Side-chain preferences of an antibody Fv designed against a Roseobacter DUF3223 protein

The target is a DUF3223 domain-containing protein from Roseobacter sp., and the sequence used may represent one domain of it. The site comprises a helix rich in acidic residues, together with neighbouring strands and loops.

Target sequence: MARKIPVTVGGIEYESKKDAIEHFKKMLNRYDIGDRVSAGDQAELHELVKRHPEAEARIGTGVESFSVRDGDFGTQCFSITRLDGTTQNFSFRACI

Starting Fv: VH: QVQLQESGPGLVKPSETLSLTCTVSGYSITSGADWNWIRQPFGKGLEWMGYINHRGSTNFNPSLKNRVTISRDTSKNQFSLKLSSVTAADTAVYYCARFDPFYESAYWGQGTTVTVSS VL: DIQMTQSPSSLSASVGDRVTITCRASQDIERLLNWYQQKPGKAPKLLIYYAIFLQSGVPSRFSGSGSGTDYTFTISSLQPEDIATYFCQQSLDLPLTFGGGTKLEIK

Backbone model:
Amino acid sequence: MARKIPVTVGGIEYESKKDAIEHFKKMLNRYDIGDRVSAGDQAELHELVKRHPEAEARIGTGVESFSVRDGDFGTQCFSITRLDGTTQNFSFRACI
Amino acid sequence: QVQLQESGPGLVKPSETLSLTCTVSGYSITSGADWNWIRQPFGKGLEWMGYINHRGSTNFNPSLKNRVTISRDTSKNQFSLKLSSVTAADTAVYYCARFDPFYESAYWGQGTTVTVSS
Amino acid sequence: DIQMTQSPSSLSASVGDRVTITCRASQDIERLLNWYQQKPGKAPKLLIYYAIFLQSGVPSRFSGSGSGTDYTFTISSLQPEDIATYFCQQSLDLPLTFGGGTKLEIK
């Protein structure tokens, strides 16, 4: 029996890391490169990014919005647009 | 600690322009937020009038039919409301407010009553 | 524009009672729904954001729930200091719109 370690992101509980990863993977895959993330998904990502081990550096001046940009090796990645207009990719897996 | 304070005339004559200023302390109006005007007629609900964001871009409630202008003076850390062609229906308490981009925090001024009367 | 229909418009309850207030949106608002408390003569105070999250310093007797178009605000055990008018507000789309409010009084 696989060990279940619940993950809570912004008050939403996932039964396991696998469940949380699948949720955000499905979210990411609903978008194409260059898309702005929907308002509801942005709220979830805002709570998620605070869990990143390097959250302070990733967030920088503050989060204005989220989008999908080029990731490594032809993949897609969530990206922060900061309040100062700069952008920063982040791994949702690193946040879980 | 962010504080917002409305100022301006409490009495405005019909057909004239209502003009209010919000003075912000403890936070720069250019640092990241939407700077809003909301009004509340007595005994009624709240009506969002519009905002100016930290970059100076504006958005207005279409129900106010181009009567609203919102501007800012970054050197004084102030933003202002003009509402043209007022009638008695514009009598209300007027609030300025700071909302972050995700609406997870809100800072409101104390409100100022504006009466439209001859 | 997204219309917010709030009920009831007024409510009277005793200290210790469970109080429930509802808002219905004219379209799915994706949990982008805030709850405010407004005491007489004061500006609104944000209590709950994203339908379910308590703002810092807000007592745990306050809670929110819902999704889609239907949202609920609950006070689990009413206290005397909870006398106020409560509003919902959607934050999905501009113009921002508010429910009509619920005036809460203590018997």
């Amino acid at each position: 029996m696989a060990r279940k370690i619940p993950v809570t992101v912004g008050g939403i509980e996932y039964e396991s890391k696998k469940d949380a990863i699948e949720h955000f993977k499905k979210m990411l895959n609903r978008y194409d490169i260059g898309d702005r993330v929907s308002a509801g998904d942005q709220a979830e990502l805002h709570e998620l990014v605070k869990r990143h081990p390097e959250a302070e550096a990733r967030i920088g001046t503050g989060v204005e919005s989220f989008s999908v940009r080029d990731g490594d090796f032809g993949t897609q990645c969530f990206s922060i647009t900061r309040l100062d207009g700069t952008t920063q990719n982040f791994s949702f897996r690193a946040c879980i | 600690q962010v504080q917002l304070q409305e100022s301006g005339p409490g009495l405005v004559k019909p057909s004239e322009t209502l003009s209010l200023t919000c003075t912000v302390s403890g936070y720069s109006i250019t640092s990241g937020a939407d700077w809003n005007w909301i009004r509340q007629p007595f005994g009624k609900g709240l009506e969002w009038m519009g905002y100016i964001n930290h970059r100076g871009s504006t958005n207005f409630n279409p129900s106010l039919k181009n009567r609203v202008t919102i501007s800012r003076d970054t050197s004084k850390n102030q933003f202002s409301l003009k509402l043209s062609s007022v009638t008695a229906a514009d009598t209300a308490v007027y609030y300025c407010a700071r909302f972050d981009p995700f609406y997870e925090s809100a800072y409101w001024g104390q409100g100022t009553t504006v009466t439209v009367s001859s | 524009d997204i219309q917010m229909t709030q009920s009831p418009s007024s409510l009277s309850a005793s200290v210790g009672d469970r109080v429930t207030i509802t808002c219905r949106a004219s379209q799915d608002i994706e949990r982008l729904l805030n709850w405010y408390q407004q005491k007489p003569g004061k500006a609104p105070k944000l209590l709950i954001y994203y339908a379910i999250f308590l703002q810092s310093g807000v007592p745990s007797r306050f809670s929110g729930s819902g999704s889609g178009t239907d949202y609920t605000f609950t006070i689990s055990s009413l206290q005397p200091e909870d006398i106020a008018t409560y509003f919902c507000q959607q934050s999905l789309d501009l113009p921002l719109t508010f429910g009509g409010g619920t005036k809460l009084e203590i018997k």

Residues are numbered sequentially along each chain, not by an antibody scheme. Every structure and outcome described here is computed, and none comes from experiment. Each design is compared with the template, the best design up to that point.

The first design combines heavy R to N at position 55, heavy E to G at position 104 and light F to L at position 53. Heavy R55 forms a salt bridge with target E64 and hydrogen-bonds to the target L83 backbone, heavy E104 bonds with target H46 and K50, and light F53 lies against target G10 and G11. Predicted binding is far weaker, and the complex cannot be modelled reliably. Lost polar contacts may contribute, but no mutation can be singled out.

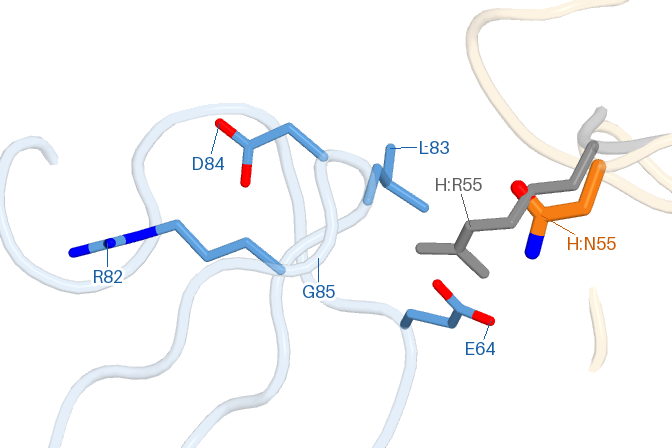
Heavy R to N at position 55, overlaid on the template pose, with the old side chain gray, the new one orange and target E64 and R82 to G85 blue. The close-ups each come from a single predicted structure, whose polar contacts are dashed; a bond that most other predictions lack is treated as absent in the text.

The mutation light R to V at position 31 replaces an arginine that only grazes target I12. This design underperforms severely in silico and has no dependable placement on the target. So slight a contact does not explain the loss.

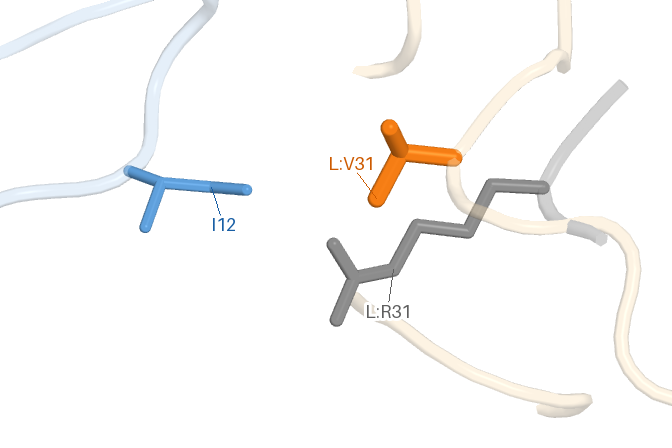
Light R to V at position 31, with target I12.

Next comes light L to G at position 92, where the leucine makes marginal contact with target A39. Predicted binding is stronger, and this design becomes the template. The glycine contact is also marginal, but heavy H54 gains a hydrogen bond to target E64, and light E30 now lies near the like-charged target D41. The benefit may therefore be indirect, through a small shift in pose.

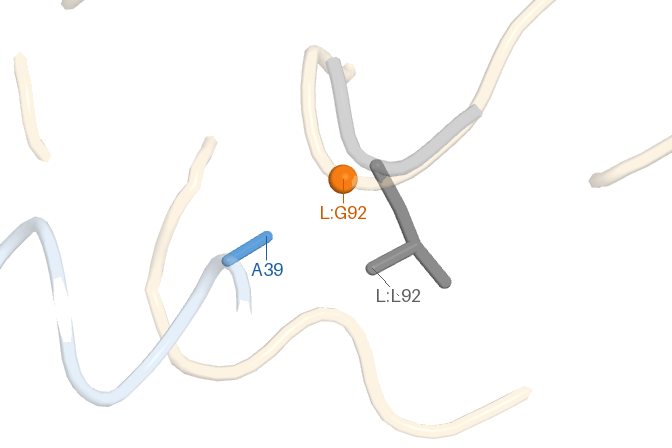
Light L to G at position 92, with target A39.

Heavy F to M at position 102 is then combined with heavy E to V at position 104 and light I to R at position 52. In CDR-H3, F102 nestles among target Q42, H46, V63, E64 and F66, and E104 engages target H46 and K50, while light I52 skims target G10 and G11. The combination is expected to reduce affinity sharply. No credible complex emerges, perhaps because CDR-H3 loses its hold, although the individual effects are unresolved.

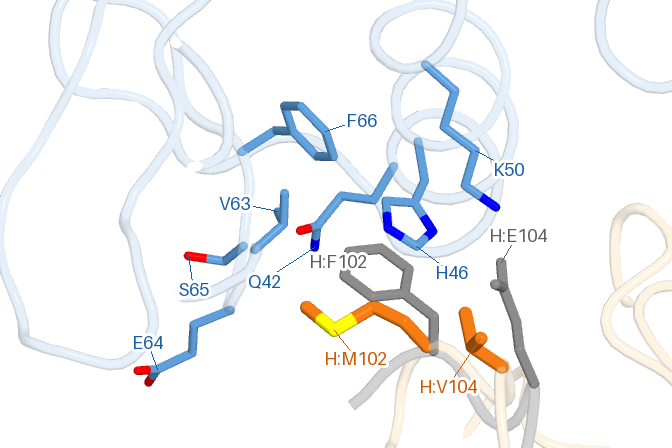
Heavy F to M at position 102 and E to V at position 104, overlaid on the template pose, with target Q42, H46, K50 and V63 to F66.

In CDR-L1, light E to R at position 30 replaces a glutamate that rests on target G40, hydrogen-bonds to its backbone and sits near target D41. The design outperforms the template in silico and takes its place. Arginine gives up the hydrogen bond but stays against G40 and forms salt bridges with target D41 and E44, while light L32 gains contact with target A43. Turning repulsion into attraction at this acidic patch is the likely reason.

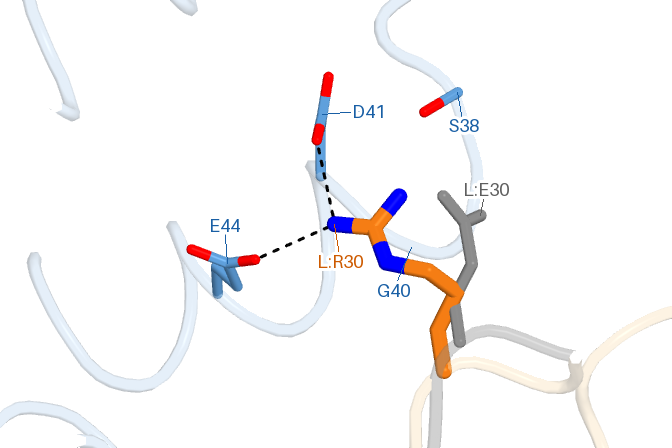
Light E to R at position 30, with target S38, G40, D41 and E44.

The following design carries heavy S to W at position 31, heavy A to W at position 33 and light R to H at position 30. Both original heavy residues scarcely reach target L83, and light R30 pairs with target D41 and E44. Predicted binding is weaker. Heavy W33 settles against L83 and W31 stays peripheral, but light H30 retains only target G40, and heavy H54 loses its hydrogen bond to target E64. The missing salt bridges plausibly outweigh the added packing, though the mutations are not tested separately.

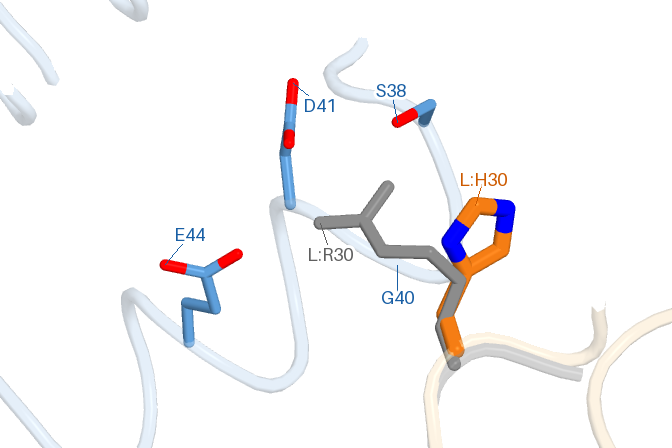
Light R to H at position 30, with target S38, G40, D41 and E44.

Light L to P at position 32 alters a leucine lying across A39 and A43 of the target helix. This is expected to reduce affinity. Proline only brushes A43, although heavy F102 gains contact there. Small alanines leave room for a projecting nonpolar side chain, which proline probably cannot supply, and it may also constrain the loop.

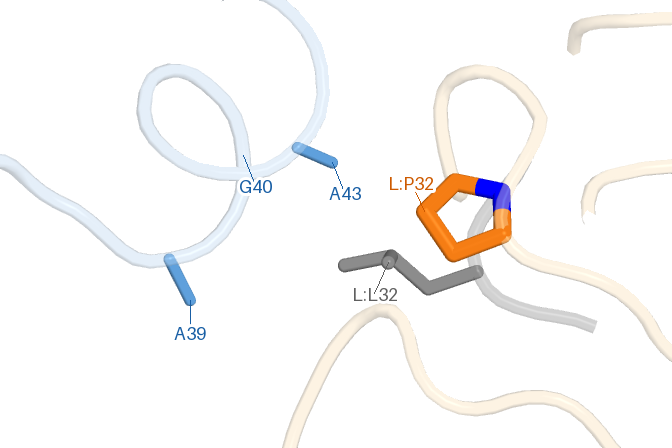
Light L to P at position 32, with target A39, G40 and A43.

Another design joins heavy F to L at position 102, light R to Y at position 30 and light F to Y at position 53. In the template these residues respectively occupy the pocket by target H46 and F66, pair with target D41 and E44, and cover target G10 and E47. The design underperforms by a wide margin in silico. Its pose is uncertain, so attributing the loss to poorer pocket filling or missing charge is conjecture.

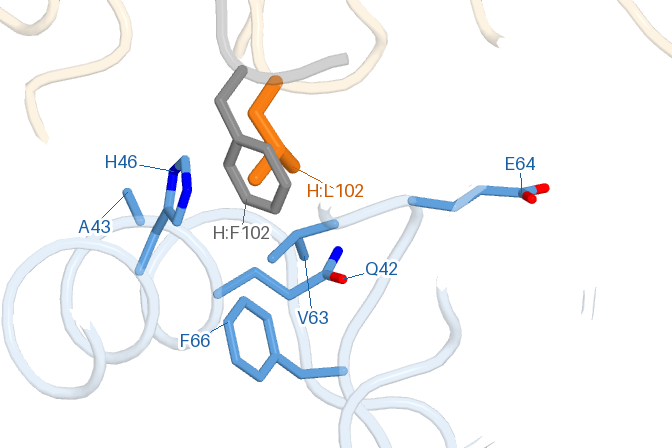
Heavy F to L at position 102, with target Q42, A43, H46, V63, E64 and F66.

Light F to R at position 53 changes only the CDR-L2 ring that covers target G10 and E47. Predicted binding is much weaker, even though the arginine forms a salt bridge with E47. A flat ring can lie closely on the backbone exposed at a glycine, and a surface ion pair seems a poor substitute.

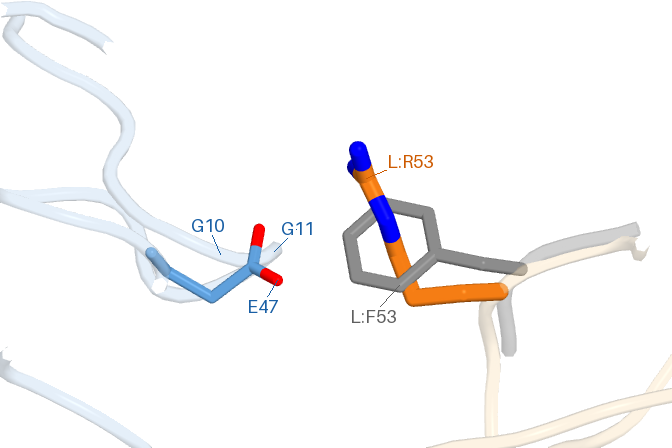
Light F to R at position 53, with target G10, G11 and E47.

Heavy A to Y at position 33 is next introduced with light G to L at position 92 and light L to P at position 94. Heavy A33 and light G92 have only glancing contact with target L83 and A39 respectively, and light L94 has no consistent partner. The set is expected to enhance affinity and is carried forward as the template. Heavy Y33 now leans on L83 and the restored light L92 on A39, while light P94 makes no stable contact. Light R31 loses a hydrogen bond to the target G10 backbone, and light L32 leaves A39. Covering hydrophobic L83 may help, as may a stiffer CDR-L3, but the credit cannot be divided.

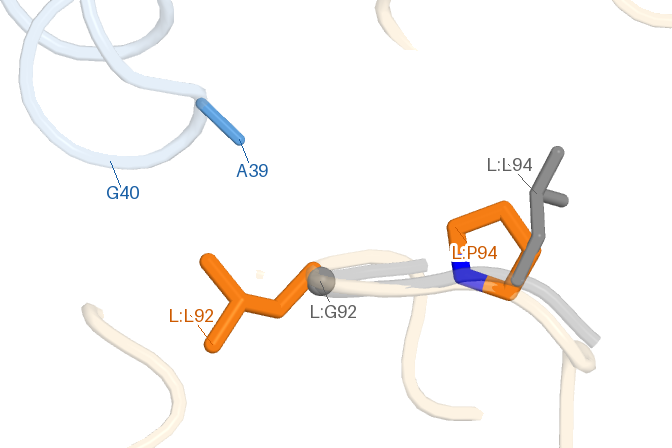
Light G to L at position 92 and L to P at position 94, with target A39 and G40.

Light Y to R at position 50 replaces a tyrosine spanning target G10, A43 and E47. The design underperforms in silico. Arginine lies against E47 and forms a salt bridge with it but leaves G10 and A43, while light R31 loses target I12 and light F53 loses E47. Broad aromatic coverage again appears to be worth more than charge here.

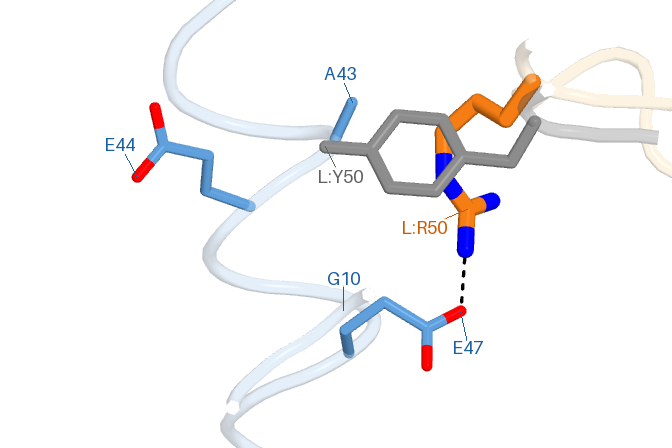
Light Y to R at position 50, with target G10, A43, E44 and E47.

Heavy F to L at position 102 is then made alone, in the pocket formed by target Q42, H46, V63, E64 and F66. Predicted binding is weaker. Leucine keeps Q42, H46 and V63 but misses E64 and F66, and new packing of heavy E104 against H46 does not compensate. The pocket seems to need the size of the ring as well as its hydrophobicity.

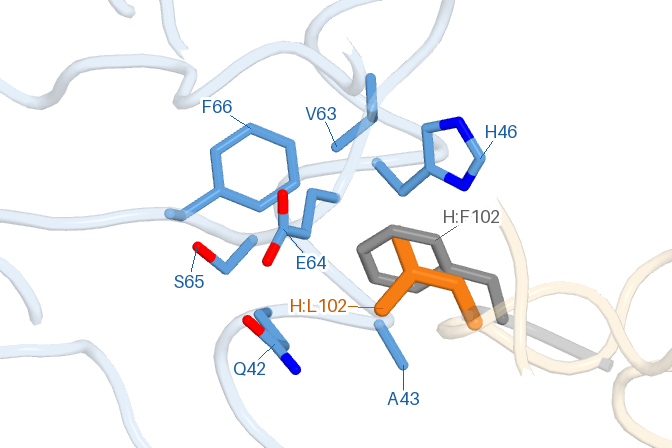
Heavy F to L at position 102, with target Q42, A43, H46 and V63 to F66.

In CDR-H2, heavy R to H at position 55 replaces a salt-bridge partner of target E64. Predicted binding is essentially unchanged, and the template is retained. Histidine lies against E64 and hydrogen-bonds to it, while heavy H54 loses its bond to the target L83 backbone. The gains and losses presumably balance.

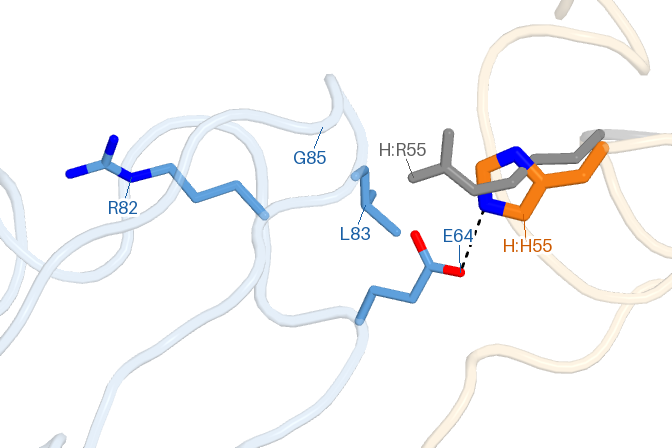
Heavy R to H at position 55, with target E64, R82, L83 and G85.

Light Y to I at position 50 substitutes a branched aliphatic chain for the ring over target G10, A43 and E47. The mutation is expected to reduce affinity. Isoleucine reaches only E47, which light F53 again loses. Since arginine gives up the same surface, the breadth of tyrosine is probably what matters.

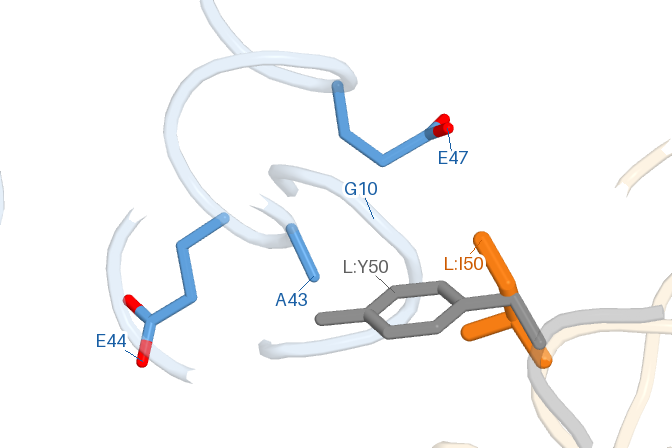
Light Y to I at position 50, with target G10, A43, E44 and E47.

Heavy H to Q at position 54 changes a histidine that rests against target E64 and hydrogen-bonds to it and to the target L83 backbone. The design performs about as well in silico as the template, which is kept. Glutamine preserves these hydrogen bonds, heavy P101 gains contact with L83, and light R31 bonds to the target G11 backbone. The amide apparently stands in for the ring nitrogens.

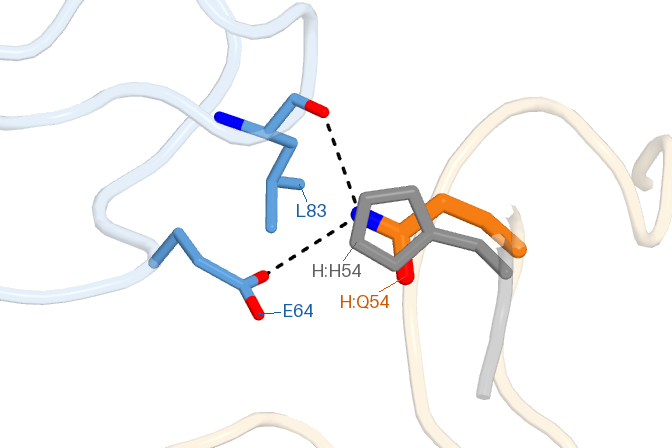
Heavy H to Q at position 54, with target E64 and L83.

The best design overall carries heavy A to Y at position 33, light E to R at position 30 and light L to P at position 94, with light position 92 returned to leucine. Its predicted binding is far stronger than that of the starting Fv, and its interface is modelled with confidence.

Final Fv: VH: QVQLQESGPGLVKPSETLSLTCTVSGYSITSGYDWNWIRQPFGKGLEWMGYINHRGSTNFNPSLKNRVTISRDTSKNQFSLKLSSVTAADTAVYYCARFDPFYESAYWGQGTTVTVSS VL: DIQMTQSPSSLSASVGDRVTITCRASQDIRRLLNWYQQKPGKAPKLLIYYAIFLQSGVPSRFSGSGSGTDYTFTISSLQPEDIATYFCQQSLDPPLTFGGGTKLEIK

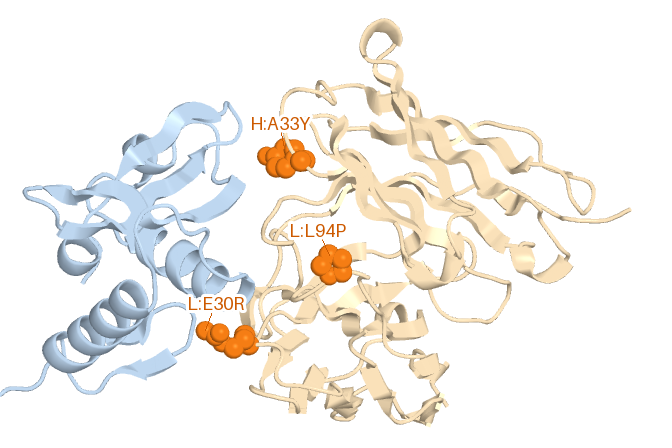
The final complex, with the target pale blue, the binder pale orange and the side chains that differ from the start as orange spheres.

Against this target, the predictions favor aromatic packing combined with selectively placed charge. They favor phenylalanine at heavy 102 in the pocket by target H46 and F66, rings at light 50 and 53 over target G10 and E47, leucine at light 32 against the helix, and arginine at light 30 facing target D41 and E44. Heavy 54 and 55 suit hydrogen-bond donors to target E64, tolerating glutamine and histidine respectively. Light R31 is best retained, although its contacts do not show why. Heavy Y33 on target L83, heavy E104 beside target H46 and K50, and light P94 are supported only by combined mutations, and light 92 shows no settled preference. The predictions disfavor smaller aliphatic residues at heavy 102 or light 50, proline at light 32, and trading either CDR-L2 ring for a salt bridge to target E47.